# Reshaping a minibinder against a stress-response A/B barrel protein

The starting design is a helical minibinder of 94 residues that rests its fifth helix against the target, a stress-response A/B barrel domain-containing protein from Actinomycetes. All structures and binding effects here come from computation, with nothing measured.

Target sequence: MIHHLLFFWFRKDASQADVEEVLAGMRSFATIPAVKSLSISENRDFPETSAPFTHAAVLTFDDVVGRNTYLADDLHQAVRRKAMSVLGELRTISVDTGRAAESVARDESRAPDGFSS

Starting design: SDELVRELRRKYPLSDAQVQLLAAKRPNFVRAGVSEDELRRVLERVARNVARGGSPEGAREVARFARRTFPARQPRRAALADAARFLYSLLSRQ

Folding the sequences together gives this model.
């Protein structure tokens, strides 16, 4: 199973309408058949030690084919284009939870693939 | 089919770019299993609100209408309402 994690914050000059539009667009990714689950949440970590991201999203896929299908989907591309002008920062991690539980010594670059959205 | 999009073009003053976007984004609802009647009602509300001039209030109204139109049993109901809101915003920028 692939977990694709997004960490982001909004530009200071982003309007409330633009913020709402981007969040609605991201929530709509759950309509994409390859997306098995989606959550988008505000960062609730301690302010003193937290990374500066205000939000995180978690998408799950059966495999890398599903994740790549999502990345190519027209809905994802349309939301990404809008997000480029509204987000101040976006970082992504994509991990395979079926394999990441092994030892570090056996972890090779089999890369379910440091692929960003 | 695209007959719904052609019907909306006849009824509302939509540009060619707006018609192309409606046709391109219609599958987002179909693949989630929205009935033809639900889809027609929601896309008509989107087109109507776009024709009135885009606004944040118009976007929120589209989302509320879509959420009420899709049945409570629809497993992607909230995501479909968000998709309708996002489509409204895309069309309003054309």
């Amino acid at each position: 199973m692939i977990h694709h994690l997004l960490f982001f914050w909004f530009r200071k000059d982003a309007s409330q309408a633009d913020v709402e539009e981007v969040l609605a667009g991201m929530r709509s990714f759950a309509t994409i058949p390859a997306v098995k689950s989606l959550s988008i949440s505000e960062n609730r970590d301690f302010p003193e030690t937290s990374a500066p991201f205000t939000h995180a999203a978690v998408l799950t896929f059966d495999d890398v084919v599903g994740r790549n299908t999502y990345l190519a989907d027209d809905l994802h591309q349309a939301v990404r284009r809008k997000a480029m002008s509204v987000l101040g920062e976006l970082r992504t991690i994509s991990v395979d939870t079926g394999r990441a539980a092994e030892s570090v010594a056996r972890d090779e670059s089999r890369a379910p693939d440091g692929f960003s959205s | 089919s695209d007959e719904l999009v052609r019907e909306l073009r006849r009824k509302y003053p939509l540009s060619d770019a707006q018609v192309q976007l409606l046709a391109a984004k219609r599958p987002n609802f179909v693949r989630a299993g929205v009935s033809e009647d639900e889809l027609r009602r929601v896309l008509e509300r989107v087109a109507r609100n776009v024709a009135r001039g885009g606004s944040p209030e118009g976007a929120r109204e589209v989302a509320r209408f879509a959420r009420r139109t899709f049945p409570a049993r629809q497993p992607r109901r909230a995501a479909l309402a968000d998709a309708a809101r996002f489509l409204y915003s895309l069309l309003s920028r054309q």

On helix 5, the binder's Phe86 lies among target Glu21, Gly25, Leu75, Ala78 and Val79, while its Asp82 pairs with target Arg27. Binder arginines form salt bridges with the target's Glu20, Glu21 and Asp73. Each round makes two substitutions in the running best, initially this design.

## Round 1: Asn60 and Leu79

The binder takes asparagine in place of Arg60, which pairs with target Glu20, and leucine in place of Ala79, which rests on target Ala30. Computed binding drops sharply, and no reliable pose emerges. A lost salt bridge or crowding by leucine could be responsible.

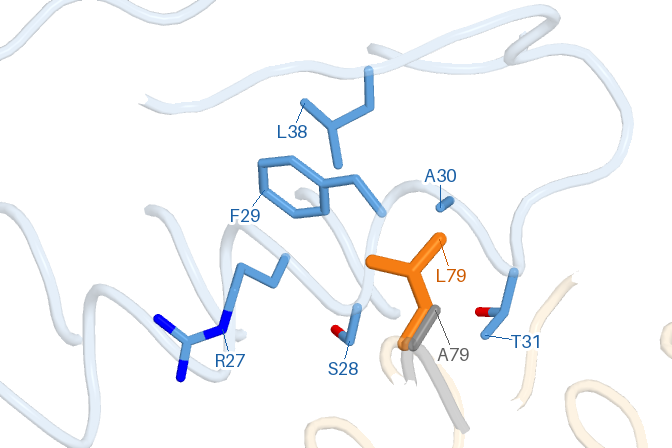
Leucine (orange) in place of Ala79 (gray), laid onto the earlier pose, with target residues including Arg27, Ala30 and Thr31 in blue. The close-ups each come from a single predicted structure, whose polar contacts are dashed; the discussion ignores those that don't recur across predictions.

## Round 2: Phe25 and Lys82

This round puts phenylalanine in place of Lys25, which hydrogen-bonds to the backbone of target Asp74, and lysine in place of Asp82, the partner of target Arg27. The variant ranks far worse and cannot be placed with confidence. Lysine may repel Arg27, though the lost hydrogen bond could also matter.

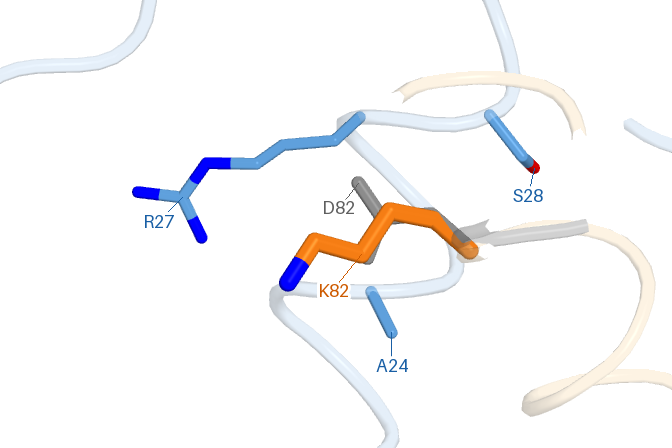
Lysine in place of Asp82, beside target Ala24, Arg27 and Ser28.

## Round 3: Asp83 and Met85

Aspartate goes in place of Ala83, which grazes target Ser28 and Thr31, and methionine in place of Arg85, which pairs with target Glu20 and touches Ala24. The modelled interaction gets much weaker, leaving the pose uncertain. Partly burying a carboxylate and removing a salt bridge are both plausible costs.

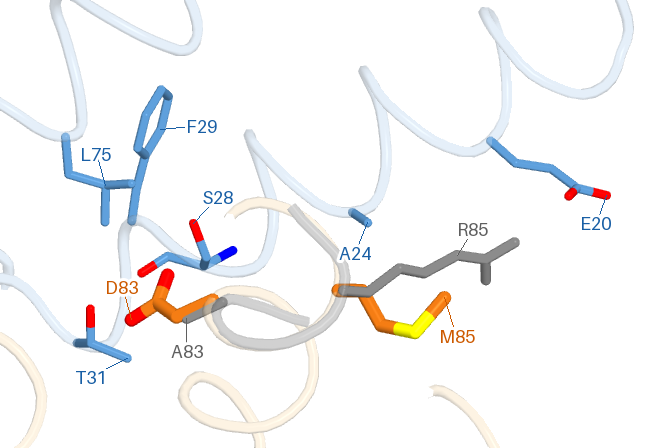
Aspartate in place of Ala83 and methionine in place of Arg85, overlaid near target Glu20, Ala24, Ser28 and Thr31.

## Round 4: Ala19 and Val90

The substitutions are alanine in place of Val19, which has no consistent target contact, and valine in place of Leu90, which only brushes target Ala78. Computed binding goes up greatly, and this becomes the running best.

Ala19 still makes no steady contact, and Val90 just grazes target Glu21. Elsewhere, binder Lys25 gains a salt bridge with target Asp74, and binder Arg76 settles against target Thr31. Smaller side chains may let the helices seat differently, but contacts at the substituted positions do not explain the gain.

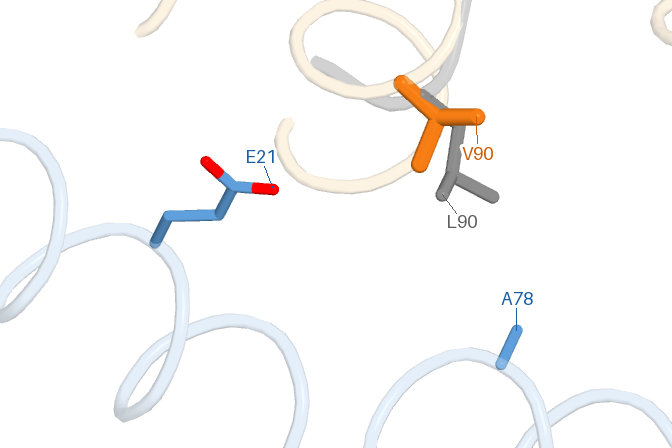
Valine in place of Leu90, with target Glu21 and Ala78.

## Round 5: Trp82 and Phe89

Next come tryptophan in place of Asp82, which lies against target Ala24, Arg27 and Ser28, and phenylalanine in place of Ser89, which touches target Glu21. This ranks far worse than the running best, with no dependable pose. Tryptophan may be too bulky so close to the target helix.

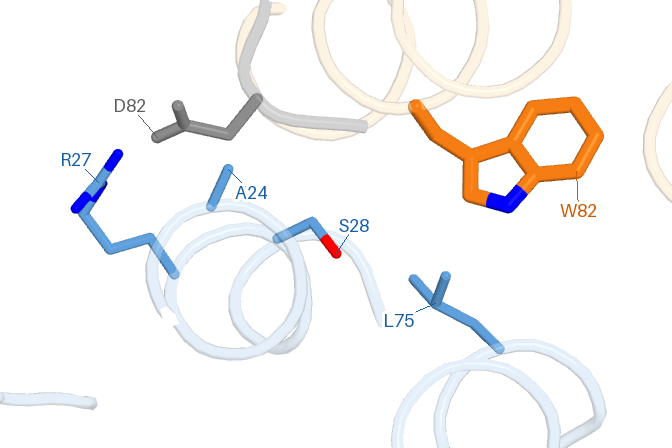
Tryptophan in place of Asp82, overlaid near target Ala24, Arg27, Ser28 and Leu75.

## Round 6: Glu79 and Val80

Glutamate in place of Ala79 and valine in place of Leu80 alter the residues resting on target Ala30 and Thr31, respectively. Computed binding falls steeply, and the placement is unreliable. Glutamate may not fit alanine's space, while valine is shorter than leucine and less suited to helices.

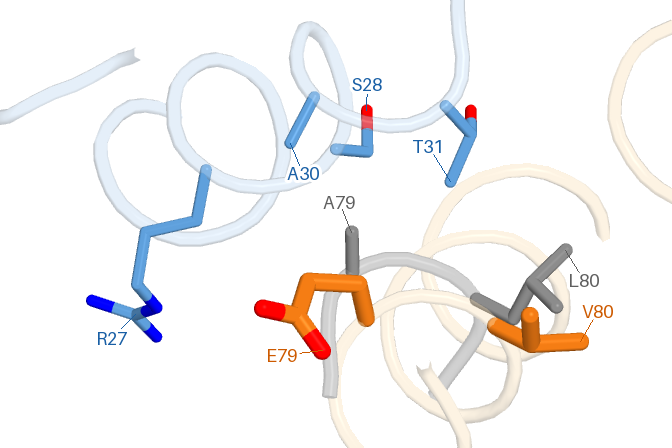
Glutamate in place of Ala79 and valine in place of Leu80, near target Ala30 and Thr31.

## Round 7: Ala82 and Trp93

The binder receives alanine in place of Asp82, which pairs with target Arg27, and tryptophan in place of Arg93, which pairs with target Glu21 and touches target Lys82. The result is a much weaker modelled interaction without a clear pose. Losing the salt bridges is a likely cause.

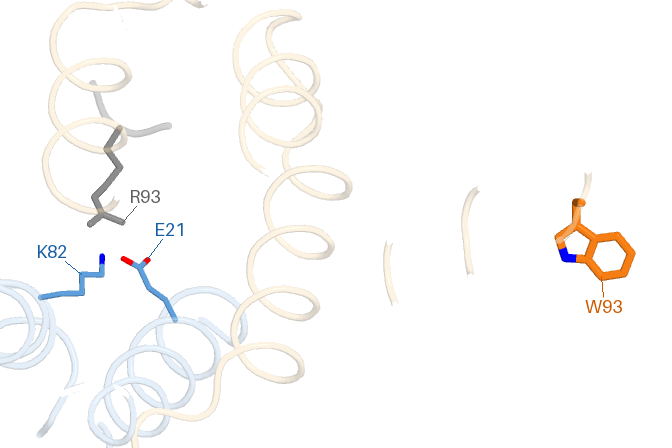
Tryptophan in place of Arg93, overlaid near target Glu21 and Lys82.

## Round 8: Leu86 and Gln89

Leucine goes in place of Phe86, now among target Glu21, Gly25, Ala78, Val79 and Lys82, and glutamine in place of Ser89, beside target Glu21. The pair ranks far worse and yields no trustworthy pose. Leucine probably covers less of this patch than the ring, although glutamine may share the blame.

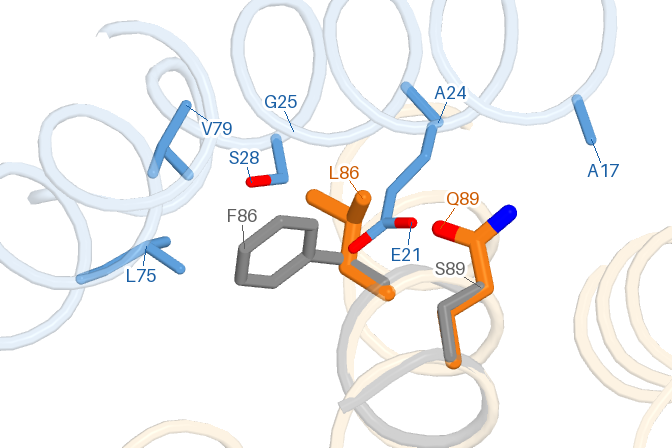
Leucine in place of Phe86 and glutamine in place of Ser89, overlaid near target Glu21, Gly25 and Val79.

## Round 9: Glu80 and Lys85

This variant has glutamate in place of Leu80, which leans on target Thr31, and lysine in place of Arg85, which contacts target Glu20 and Ala24. Computed binding goes far down, with the pose unresolved. Since lysine preserves the positive charge, putting an acid at leucine's packing contact seems the likelier problem.

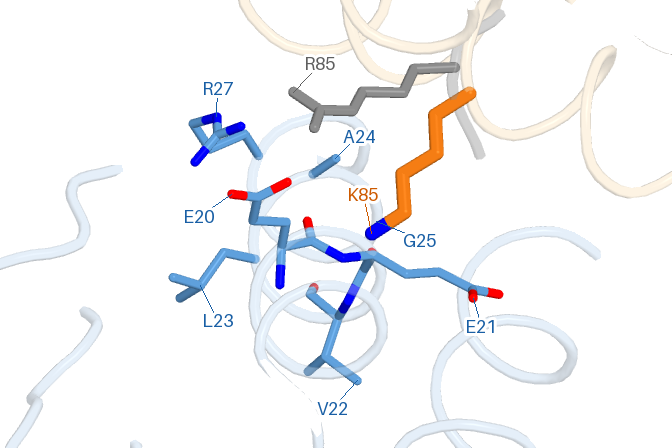
Lysine in place of Arg85, overlaid near target Glu20, Ala24 and Arg27.

## Round 10: Leu31 and Gly56

Leucine stands in place of Arg31, which lies along target Ile32 and Pro33 and pairs with Asp73, and glycine in place of Pro56, which touches target Ala17. The modelled interaction weakens greatly, giving no reliable contacts. Leucine cannot keep the salt bridge, and glycine may loosen helix 4.

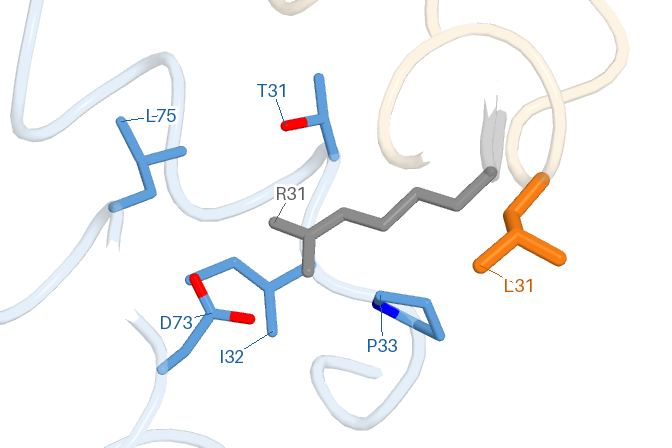
Leucine in place of Arg31, with target Ile32, Pro33 and Asp73.

## Round 11: Leu31 and Met56

Leucine in place of Arg31, the partner of target Asp73, now accompanies methionine in place of Pro56, beside target Ala17. Again the design ranks far worse and lacks a convincing pose. The shared leucine is suspect, but both variants also lose the proline.

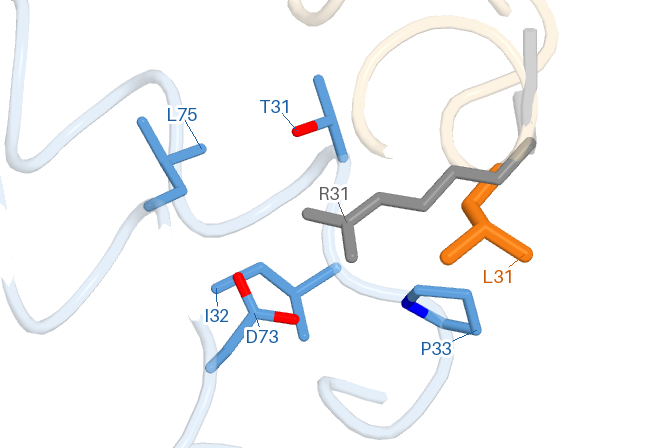
Leucine in place of Arg31, overlaid near target Ile32, Pro33 and Asp73.

## Round 12: His31 and Tyr93

Histidine in place of Arg31 and tyrosine in place of Arg93 change the partners of target Asp73 and Glu21, respectively. Computed binding drops heavily, and no firm pose remains. Both rings are mostly uncharged, so they probably serve these acids poorly.

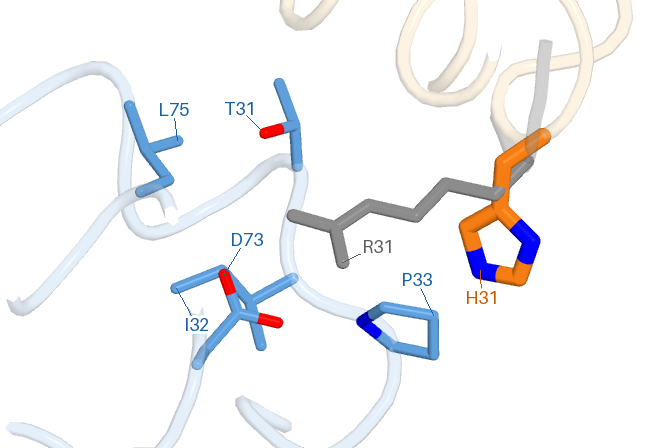
Histidine in place of Arg31, overlaid near target Ile32, Pro33 and Asp73.

## Round 13: Tyr25 and Phe89

The binder takes tyrosine in place of Lys25, which pairs with target Asp74, and phenylalanine in place of Ser89, which touches target Glu21. The modelled interaction gets stronger, and both substitutions join the running best.

Tyr25 only skims target Leu75 and Ala78, whereas Phe89 spreads over target Ala17, Glu20 and Glu21. Binder Phe86 gains contact with target Ala24 and Leu75, while binder Pro56 leaves Ala17. Broader packing along helix 5 probably helps, though neither substitution is tested alone. Phe89 also appears in round 5, which suggests that tryptophan is the trouble there.

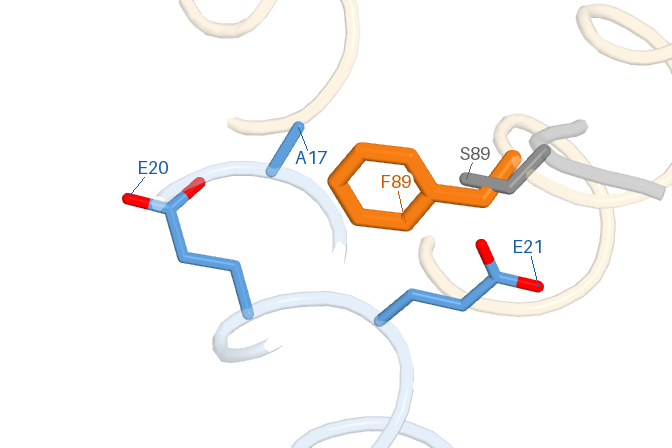
Phenylalanine in place of Ser89, with target Ala17, Glu20 and Glu21.

## Round 14: Met76 and Tyr86

Methionine goes in place of Arg76, a loop residue that touches target Thr31 and hydrogen-bonds to Ala30's backbone, and tyrosine in place of Phe86, on the patch around target Gly25. Computed binding is about unchanged, so the running best stays. Met76 keeps the Thr31 contact without the hydrogen bond, and Tyr86 keeps the ring's contacts except target Ala78. Preserved packing may explain the tolerance.

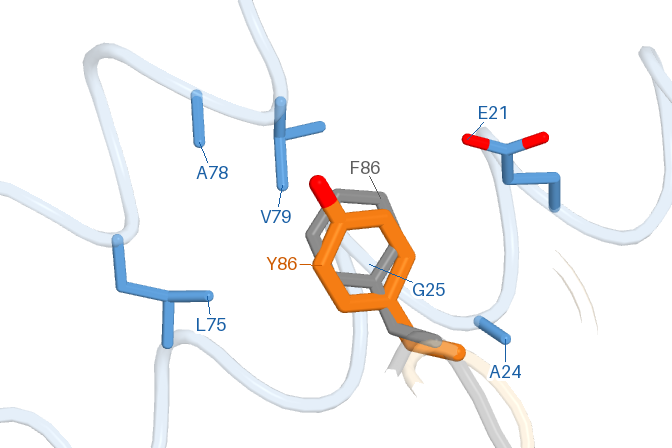
Tyrosine in place of Phe86, among target Glu21, Ala24, Gly25, Leu75, Ala78 and Val79.

## Round 15: Glu79 and Leu89

This round combines glutamate in place of Ala79, against target Ala30, with leucine in place of Phe89, over target Ala17, Glu20 and Glu21. It ranks far worse, with an uncertain pose. Every variant enlarging Ala79 has fared badly, suggesting limited room, but losing the ring may also hurt.

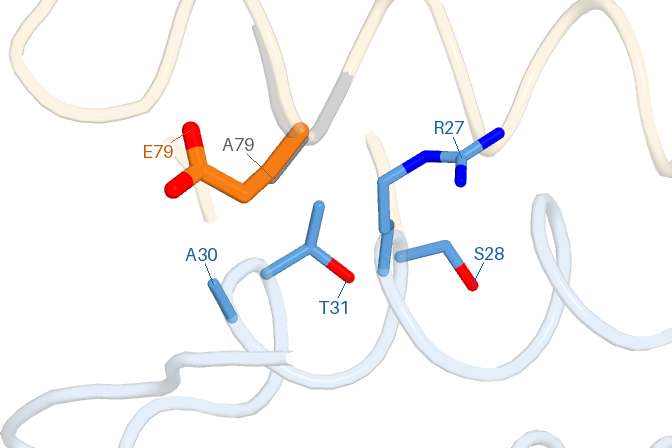
Glutamate in place of Ala79, overlaid near target Arg27, Ser28, Ala30 and Thr31.

## Round 16: Lys31 and Glu82

Lysine comes in place of Arg31, which contacts target Ile32, Pro33 and Asp73, and glutamate in place of Asp82, against target Ala24, Arg27 and Ser28. The modelled interaction holds roughly steady, and neither is carried forward. Lys31 keeps Pro33 and the Asp73 salt bridge, Glu82 keeps aspartate's neighbours, and binder Phe86 loses target Ala78. Conserving both charges probably makes the pair tolerable.

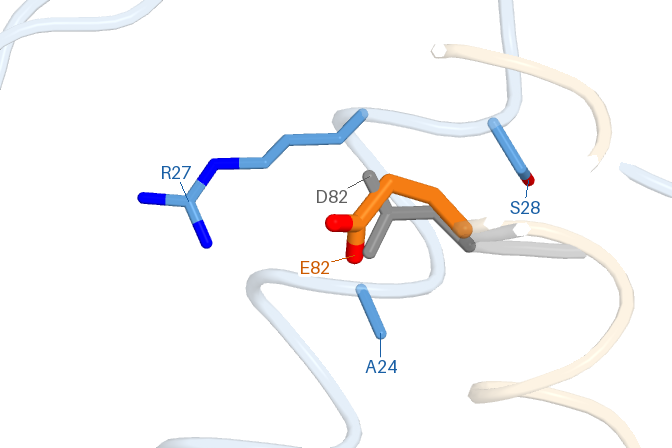
Glutamate in place of Asp82, beside target Ala24, Arg27 and Ser28.

## Round 17: Ala31 and Asn83

The substitutions are alanine in place of Arg31, the partner of target Asp73, and asparagine in place of Ala83, which lightly touches target Ser28 and Thr31. Computed binding goes down sharply, leaving no credible pose. Alanine gives up both charge and reach, and asparagine may crowd the interface.

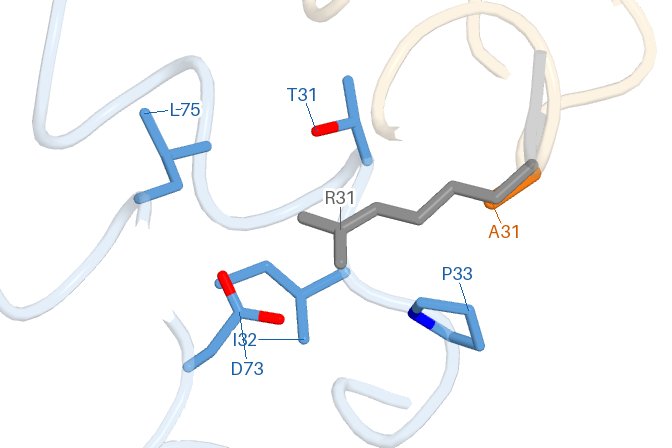
Alanine in place of Arg31, with target Ile32, Pro33 and Asp73.

## The design with Ala19, Tyr25, Phe89 and Val90

The overall best is the round 13 design, which also carries both round 4 substitutions. It ranks far better than the start, and its interface is predicted with confidence.

Final design: SDELVRELRRKYPLSDAQAQLLAAYRPNFVRAGVSEDELRRVLERVARNVARGGSPEGAREVARFARRTFPARQPRRAALADAARFLYFVLSRQ

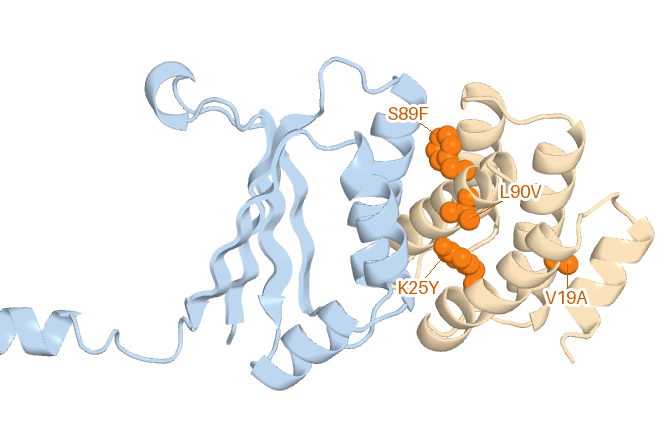
The whole final complex, with the target pale blue, the binder pale orange and the substituted side chains as orange spheres.

## What this target wants from a binder

Because substitutions come in pairs, preferences at single positions are inferences. The predictions favor aromatic rings on helix 5: phenylalanine, or perhaps tyrosine, at binder position 86 over target Ala24, Gly25, Leu75 and Val79, and phenylalanine at 89 over target Ala17, Glu20 and Glu21. They also favor the smaller binder pair Ala19 and Val90, despite its scant contact.

Around the rings, they favor matched charges: arginine or lysine at binder position 31 for target Asp73, an acid at 82 near target Arg27, and arginines at 60 and 93 for target Glu20 and Glu21. The binder's Ala79 and Ala83 are best left small, with Leu80 and Arg85 kept against target Thr31 and Ala24. The changes to avoid are those seen only alongside large losses in predicted binding: removing or reversing these charges, enlarging those alanines, or trading either ring for leucine.